# A minibinder at the Tyr loop of pyridoxamine 5'-phosphate oxidase

A tyrosine marked this site on pyridoxamine 5'-phosphate oxidase, sitting in a loop between an aspartate and a run of basic residues. An 89-residue minibinder was designed against it. All structures here were modelled, so every effect on binding should be read as a prediction.

Target sequence: MVVKLPKMKRPEVDKLLRDQFLCRIAFKGAEYPYIAPFQYVYLKERLYFHFTDYGRKMRLLENDNRVCVEIEQFHPDLREYHFVSLRGALTVVEDPQERAAVIRRMAEDGGAKLSPNFLAAHGLKREEGWSSFTPERPFVIVKLEPWEELGIKSP

Starting binder: GELKKYSAEDAQKLVKQLRRMLARAENTGDTEAAAKVKELLARAEEFARKGRPGSDAFDLTASALVKEKNALDDLYFSDHRIFAAELNN

Each step altered the best design so far, called the parent, and was compared with it. All changes were made in the binder.

## Helices 1 and 4

Step 1 introduced p.Arg24Phe and p.Asn27Ser, and the modelled interface improved. In helix 1, Arg24 had hydrogen-bonded to the backbone of target Ala121, whereas Phe24 only grazed target Tyr54. Neither residue at position 27 made a lasting contact. The binder also shifted, and the contacts left the gain unexplained. Both changes were kept.

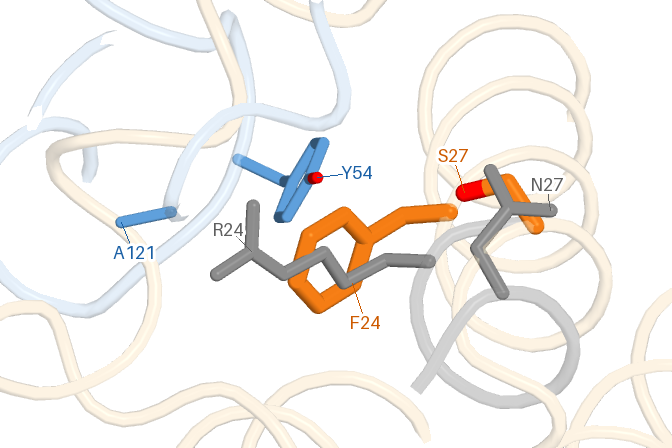
The p.Arg24Phe and p.Asn27Ser changes near target Tyr54 and Ala121, with old side chains gray, new ones orange and target residues blue. These views use one predicted model apiece and draw its polar contacts as dashes; the text goes by what most predictions agree on, which may be fewer bonds.

Step 2 combined p.His80Glu, p.Leu87Tyr and p.Asn88Tyr; the modelled interaction got weaker. His80 in helix 4 had hydrogen-bonded to the backbone of target Ile35 and rested on Ala36 and Pro37, but Glu80 merely brushed Tyr34. Leu87 had contacted target Phe133, and neither new tyrosine found a steady partner. Either loss could have mattered, and the parent stayed.

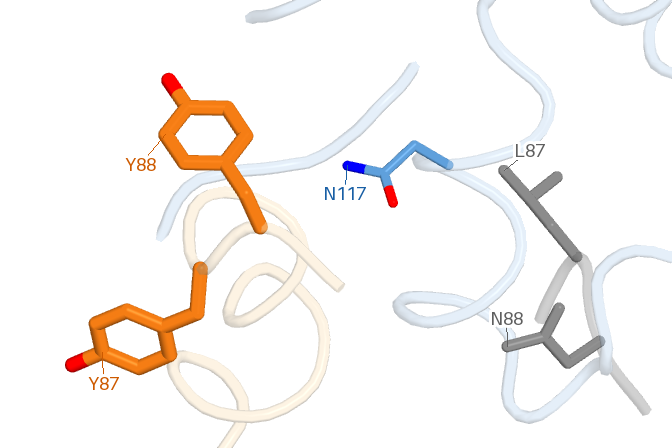
The p.Leu87Tyr and p.Asn88Tyr changes with target Asn117, the old binder laid onto the new pose.

With p.Phe77Leu, p.Phe83Tyr and p.Glu86Gln in step 3, the modelled interface deteriorated sharply. Binder Phe77 had leaned on target Tyr54 and Phe83 on target Phe118, while Glu86 hardly reached target His50. The variant could not be placed reliably and was dropped. Removing one ring and adding a hydroxyl to the other may have disturbed nonpolar packing.

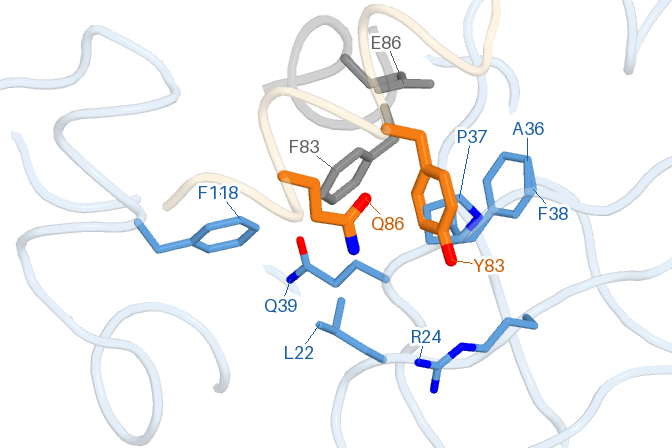
The p.Glu86Gln and p.Phe83Tyr changes on the earlier pose, with target Pro37, Phe38 and Phe118.

Step 4 tried p.Lys16Tyr, p.Arg20Trp and p.Phe83Leu, and the modelled interaction got much weaker. Binder Arg20 had lain against target Asp53, Tyr54 and Pro138 and formed a salt bridge with Asp53, which Lys16 only skimmed. No dependable pose emerged. Bulky rings on helix 1, or a smaller side chain facing target Phe118, could have been responsible.

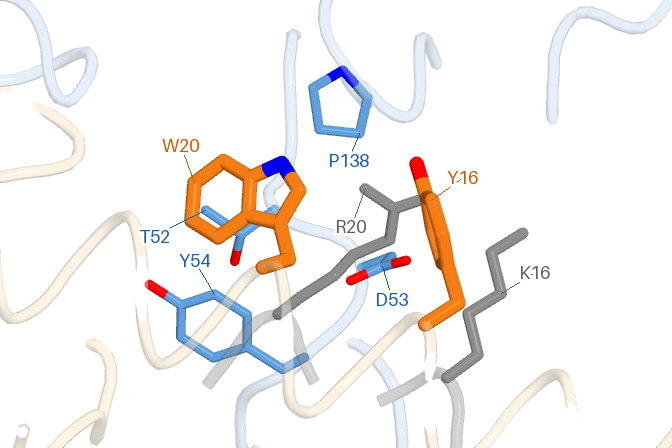
The p.Arg20Trp and p.Lys16Tyr changes beside target Asp53, Tyr54 and Pro138.

## Helix 4 and its neighbours

Step 5 made p.Glu86Gln alone, leaving the modelled interaction about as strong as before. In place of a faint contact with target His50, Gln86 hydrogen-bonded to the backbones of target Ala121 and Gly123 and lay against His122. These extra contacts brought no clear benefit, so the parent stayed. The result also pointed to the phenylalanine changes as the likelier trouble in step 3.

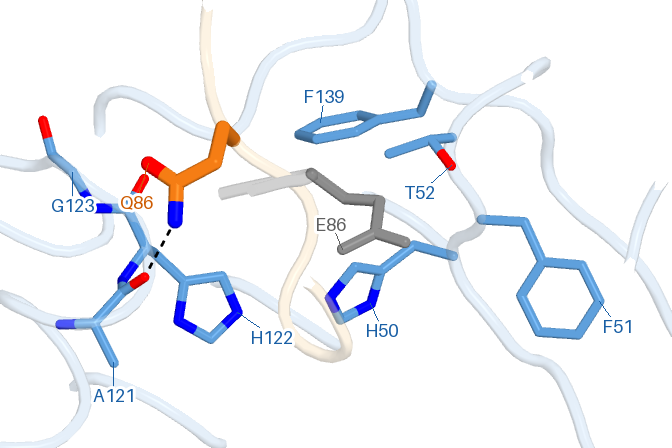
The p.Glu86Gln change among target His50, Ala121, His122 and Gly123.

After p.Gln17Ser, p.Asn70Gln and p.Glu86Leu in step 6, the modelled interface deteriorated badly. Binder Gln17 had hydrogen-bonded to the backbone of target Asp53, and Asn70 in helix 3 had rested on target Arg59. Serine may have been too short to keep that bond, but without a trustworthy pose the three changes could not be separated.

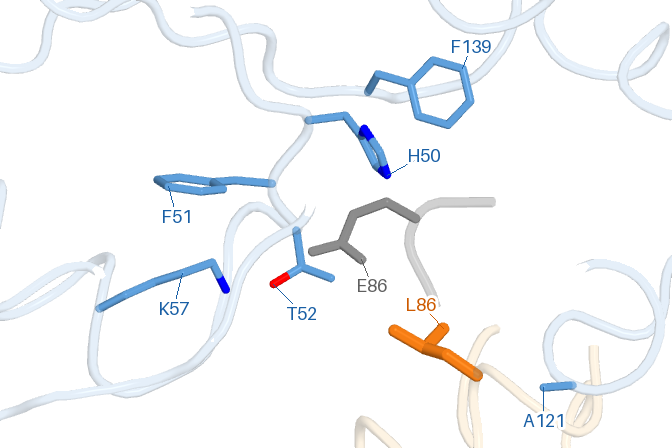
The p.Glu86Leu change on the earlier pose, near target His50, Thr52 and Ala121.

Step 7 brought p.Lys16Arg, p.Asp79Arg and p.Asn89Leu, and a far weaker modelled interaction. Asp79 in helix 4 had hydrogen-bonded to target Tyr34 and the backbones of Arg56 and Lys57, and formed a salt bridge with Lys57. Binder positions 16 and 89 had made only glancing contacts. No convincing pose remained, plausibly because arginine put a positive charge where the target offered hydrogen-bond donors and a lysine.

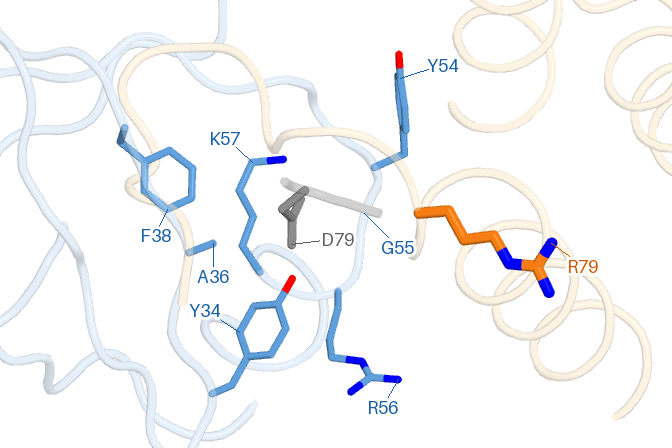
The p.Asp79Arg change on the earlier pose, with target Tyr34, Arg56 and Lys57.

Step 8 paired p.Asp79Phe with p.Leu87Glu. The modelled interface deteriorated severely, and the binder's position became uncertain. Phenylalanine could supply neither the charge nor the side-chain hydrogen bonds of Asp79, while glutamate replaced a leucine that had touched target Phe133. Both were poor chemical matches, and the parent was retained.

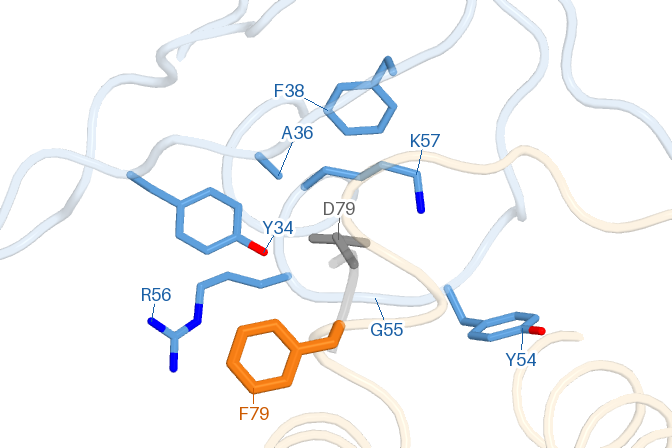
The p.Asp79Phe change on the earlier pose, with target Tyr34, Phe38 and Lys57.

## The Tyr54 loop and the basic helix

In step 9, p.Arg20Met made the modelled interaction stronger. Binder position 20 gave up its salt bridge with target Asp53 and settled against Tyr54, His122 and Gly123. Elsewhere, binder Ile82 met target Thr52, and Ala85 gained a backbone hydrogen bond to target Asn117. A flexible, uncharged side chain apparently suited this spot better than an ion pair did. This variant became the parent.

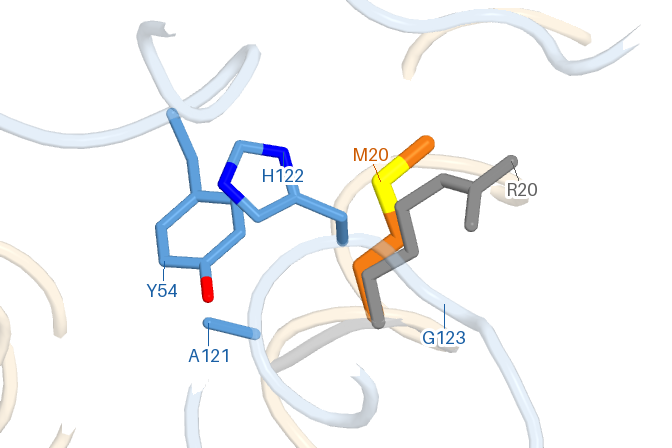
The p.Arg20Met change with target Tyr54, His122 and Gly123, the old binder laid onto the new pose.

Step 10 tested p.Lys13Arg and p.Asp74His, and the modelled interaction got far weaker. Binder Lys13 had scarcely reached target Glu62, but Asp74 in helix 3 had formed salt bridges with target Arg56 and Arg59. The variant had no reliable pose and was discarded. Losing the acid that served two arginines seemed the likelier cause.

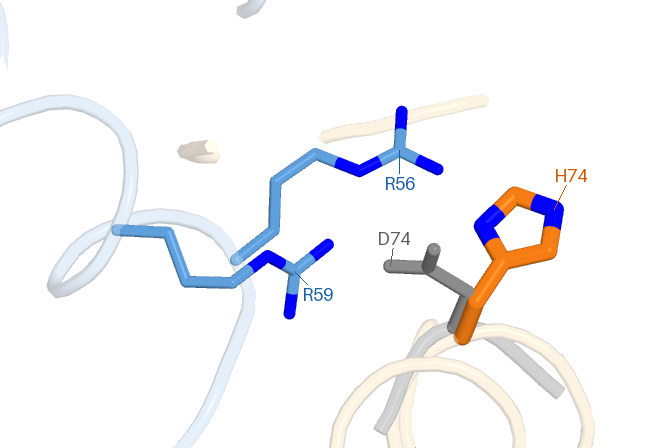
The p.Asp74His change on the earlier pose, facing target Arg56 and Arg59.

Step 11 joined p.Asp73Glu to p.Glu86Gln, and the modelled interface improved. Glu73 kept the salt bridge to target Arg59 and the hydrogen bond to the Gly55 backbone, and its longer side chain also reached Tyr54. Gln86 retained contact with target Phe118 and one of two hydrogen bonds to Ser115. An unfavourable approach of binder Lys69 to target Arg59 disappeared. Both changes were carried forward, though their shares of the gain were unresolved.

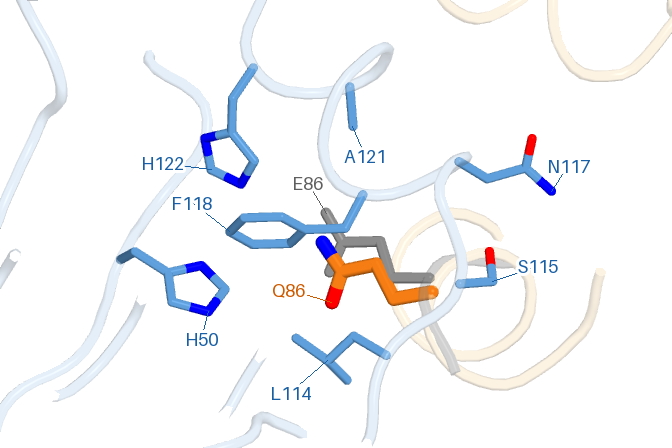
The p.Glu86Gln change near target Ser115, Asn117 and Phe118.

With p.Glu73Arg and p.Gln86Asp in step 12, the modelled interface deteriorated greatly. No credible pose was found, so the parent stayed. Arginine at binder position 73 would probably have repelled target Arg59, and the short, charged Asp86 may have fitted poorly against target Phe118.

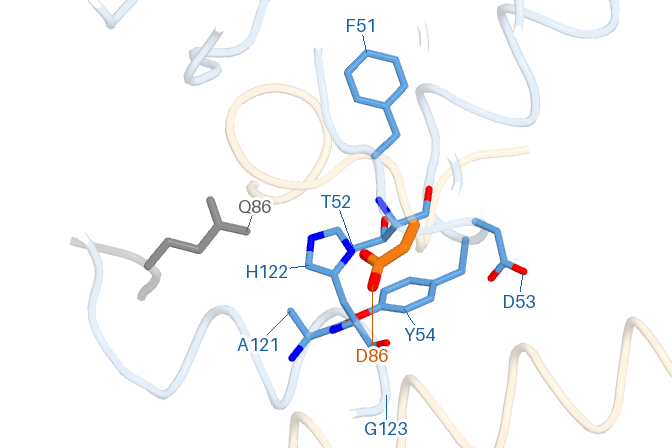
The p.Gln86Asp change on the earlier pose, with target Asp53, Tyr54 and His122.

## The strands and the Ser115 region

Step 13 made p.Asn70Val and p.Phe83Asp; the modelled interaction got much weaker. Val70 still rested on target Arg59. Phe83, however, had by then been nestled against target Leu22, Pro37 and Phe38, and Asp83 held no steady contact. The binder moved, losing Ile82's contacts with target Thr52 and Tyr54 and Gln86's bond to Ser115. The nonpolar patch probably could not accommodate a charge.

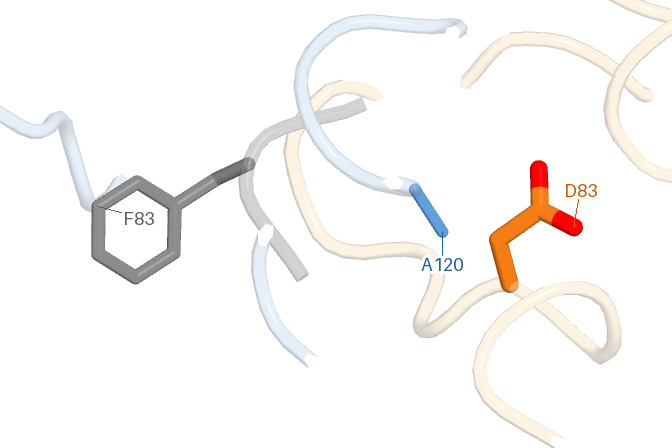
The p.Phe83Asp change with target Ala120, the old binder laid onto the new pose.

Step 14 introduced p.Ser78Ala and p.Asp79Tyr, and the modelled interface deteriorated markedly. Ser78, in a binder loop, had no lasting target contact, whereas Asp79 had bonded to target Tyr34 and Lys57. The pose became unreliable. As with arginine and phenylalanine, removing the carboxylate at position 79 was the likely problem.

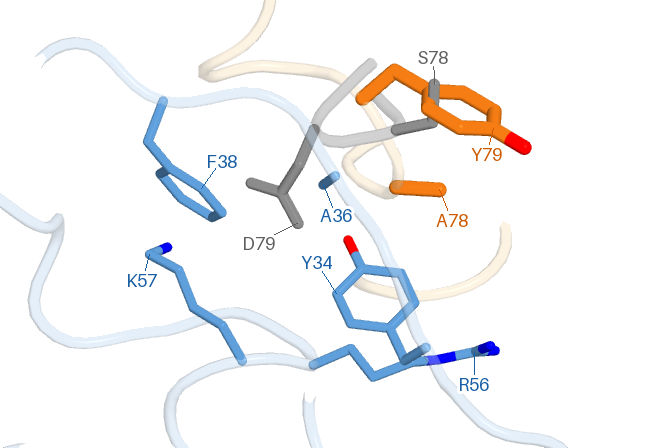
The p.Asp79Tyr and p.Ser78Ala changes near target Tyr34, Phe38 and Lys57.

After p.Lys16Arg, p.Ser27Thr and p.Asn88Tyr in step 15, the modelled interaction was essentially unchanged. Arg16 lost the salt bridge that Lys16 had by then formed with target Asp53. Thr27 traded serine's hydrogen bonds to target Asn117 and Arg126 for packing on Ala120 and Arg126. Tyr88 preserved backbone hydrogen bonds to target Ser115 and Asn117. Gains and losses may have cancelled, and the parent was kept.

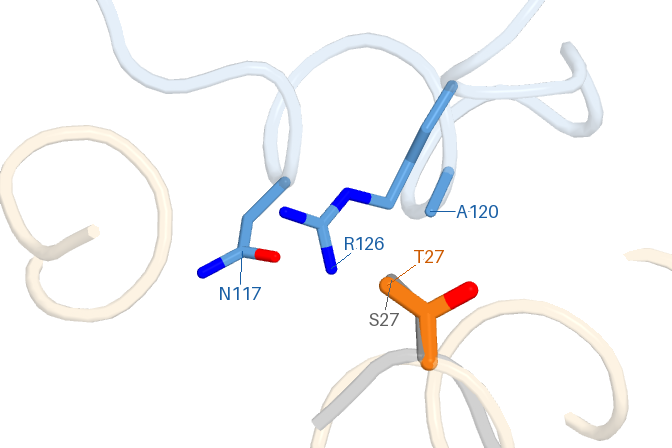
The p.Ser27Thr change beside target Asn117, Ala120 and Arg126.

Step 16, p.Asp74Gln with p.Asn89Ser, left the modelled interaction far weaker and the pose in doubt. Binder Asn89 had only brushed target Ser115. Glutamine, like histidine earlier, lacked the negative charge with which Asp74 had engaged target Arg56 and Arg59, suggesting that polarity alone was not enough there.

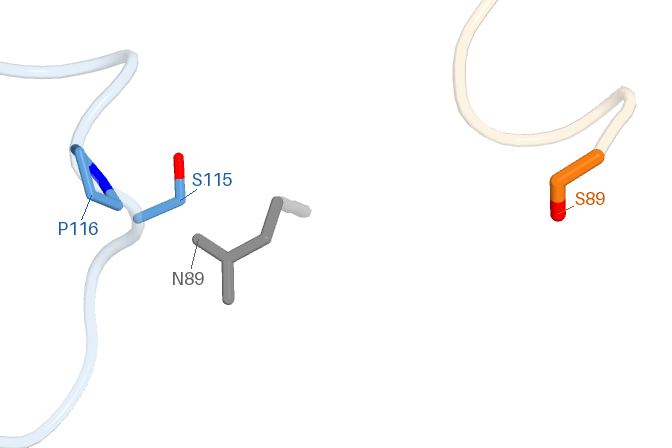
The p.Asn89Ser change on the earlier pose, near target Ser115 and Pro116.

Step 17 combined p.Glu2Lys and p.His80Arg, and the modelled interface deteriorated steeply. Binder position 2 made no steady contact in either form. Arg80 touched target Ala36 but lacked histidine's contact with Pro37 and its hydrogen bond to the Ile35 backbone. The binder shifted, and its Asp79 left target Phe38. Together with step 2, this suggested that the compact ring fitted these strands better than a charged chain.

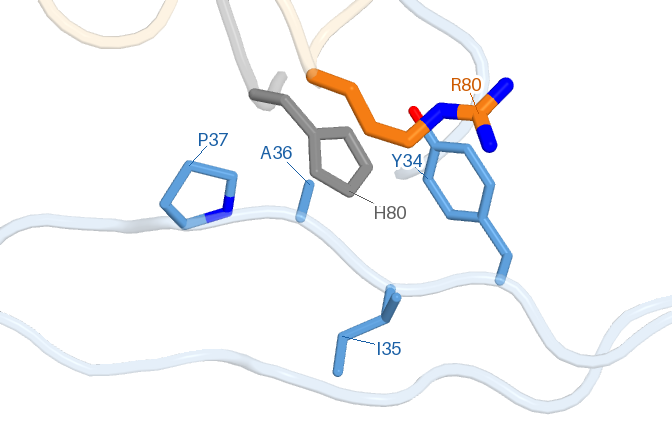
The p.His80Arg change against target Tyr34, Ile35, Ala36 and Pro37.

Step 18 introduced p.Ala23Ile, p.Asp79Glu and p.Leu87Trp, and the modelled interaction got stronger. Ala23 had hardly reached target Ala120, whereas Ile23 lay against Ala120, Gly123 and Lys125. Glu79 kept the bonds to target Tyr34 and Lys57, adding contact with Gly55 and hydrogen bonds to the Arg56 and Lys57 backbones. Trp87 covered target Phe21 and Leu114, where leucine had only grazed Ser115. Although binder Lys16 lost its salt bridge, the three changes were adopted together, with none tested alone.

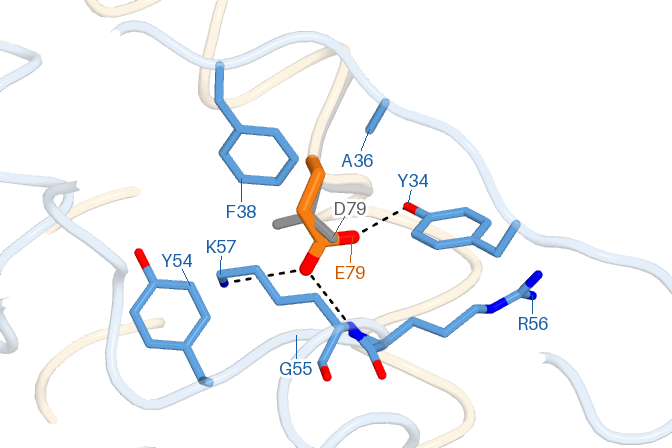
The p.Asp79Glu change among target Tyr34, Gly55, Arg56 and Lys57.

## The whole interface

The design from step 18 was the best overall, with a confidently modelled interface predicted to be far better than the starting one. It carried the changes from steps 1, 9, 11 and 18.

Final binder: GELKKYSAEDAQKLVKQLRMMLIFAESTGDTEAAAKVKELLARAEEFARKGRPGSDAFDLTASALVKEKNALEDLYFSEHRIFAAQWNN

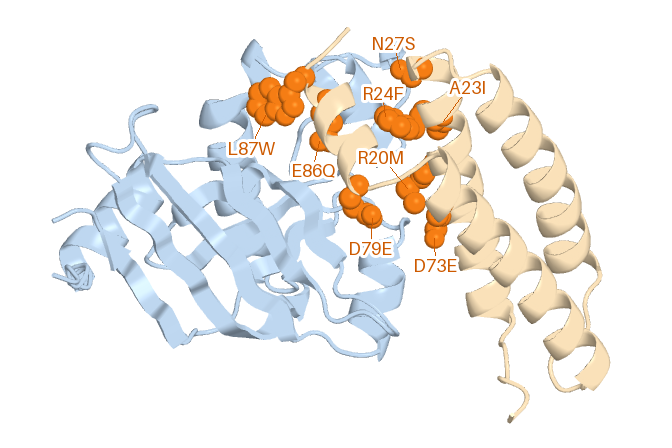
The final complex, with the target pale blue, the binder pale orange and side chains differing from the start as orange spheres.

The predictions favored acids at binder positions 73, 74 and 79, facing target Arg56, Lys57 and Arg59, with glutamate at 73 and 79 in the best design. On the target's strands they favored His80 beside the Ile35 backbone and Phe83 on Leu22, Pro37 and Phe38.

Around target Tyr54, they favored nonpolar packing from Met20, Met21, Phe77 and Ile82, with Gln17 bonding to the Asp53 backbone. Ile23, Phe24 and Trp87 extended that packing to target Ala120, Ala121, Phe21 and Leu114, though only Met20's benefit was isolated. Binder positions 16, 27 and 88 appeared more tolerant.

The predictions argued against neutralizing or reversing the three acids, putting charged side chains at 80 or 83, and trading away Phe83, although all of these were tested alongside other changes.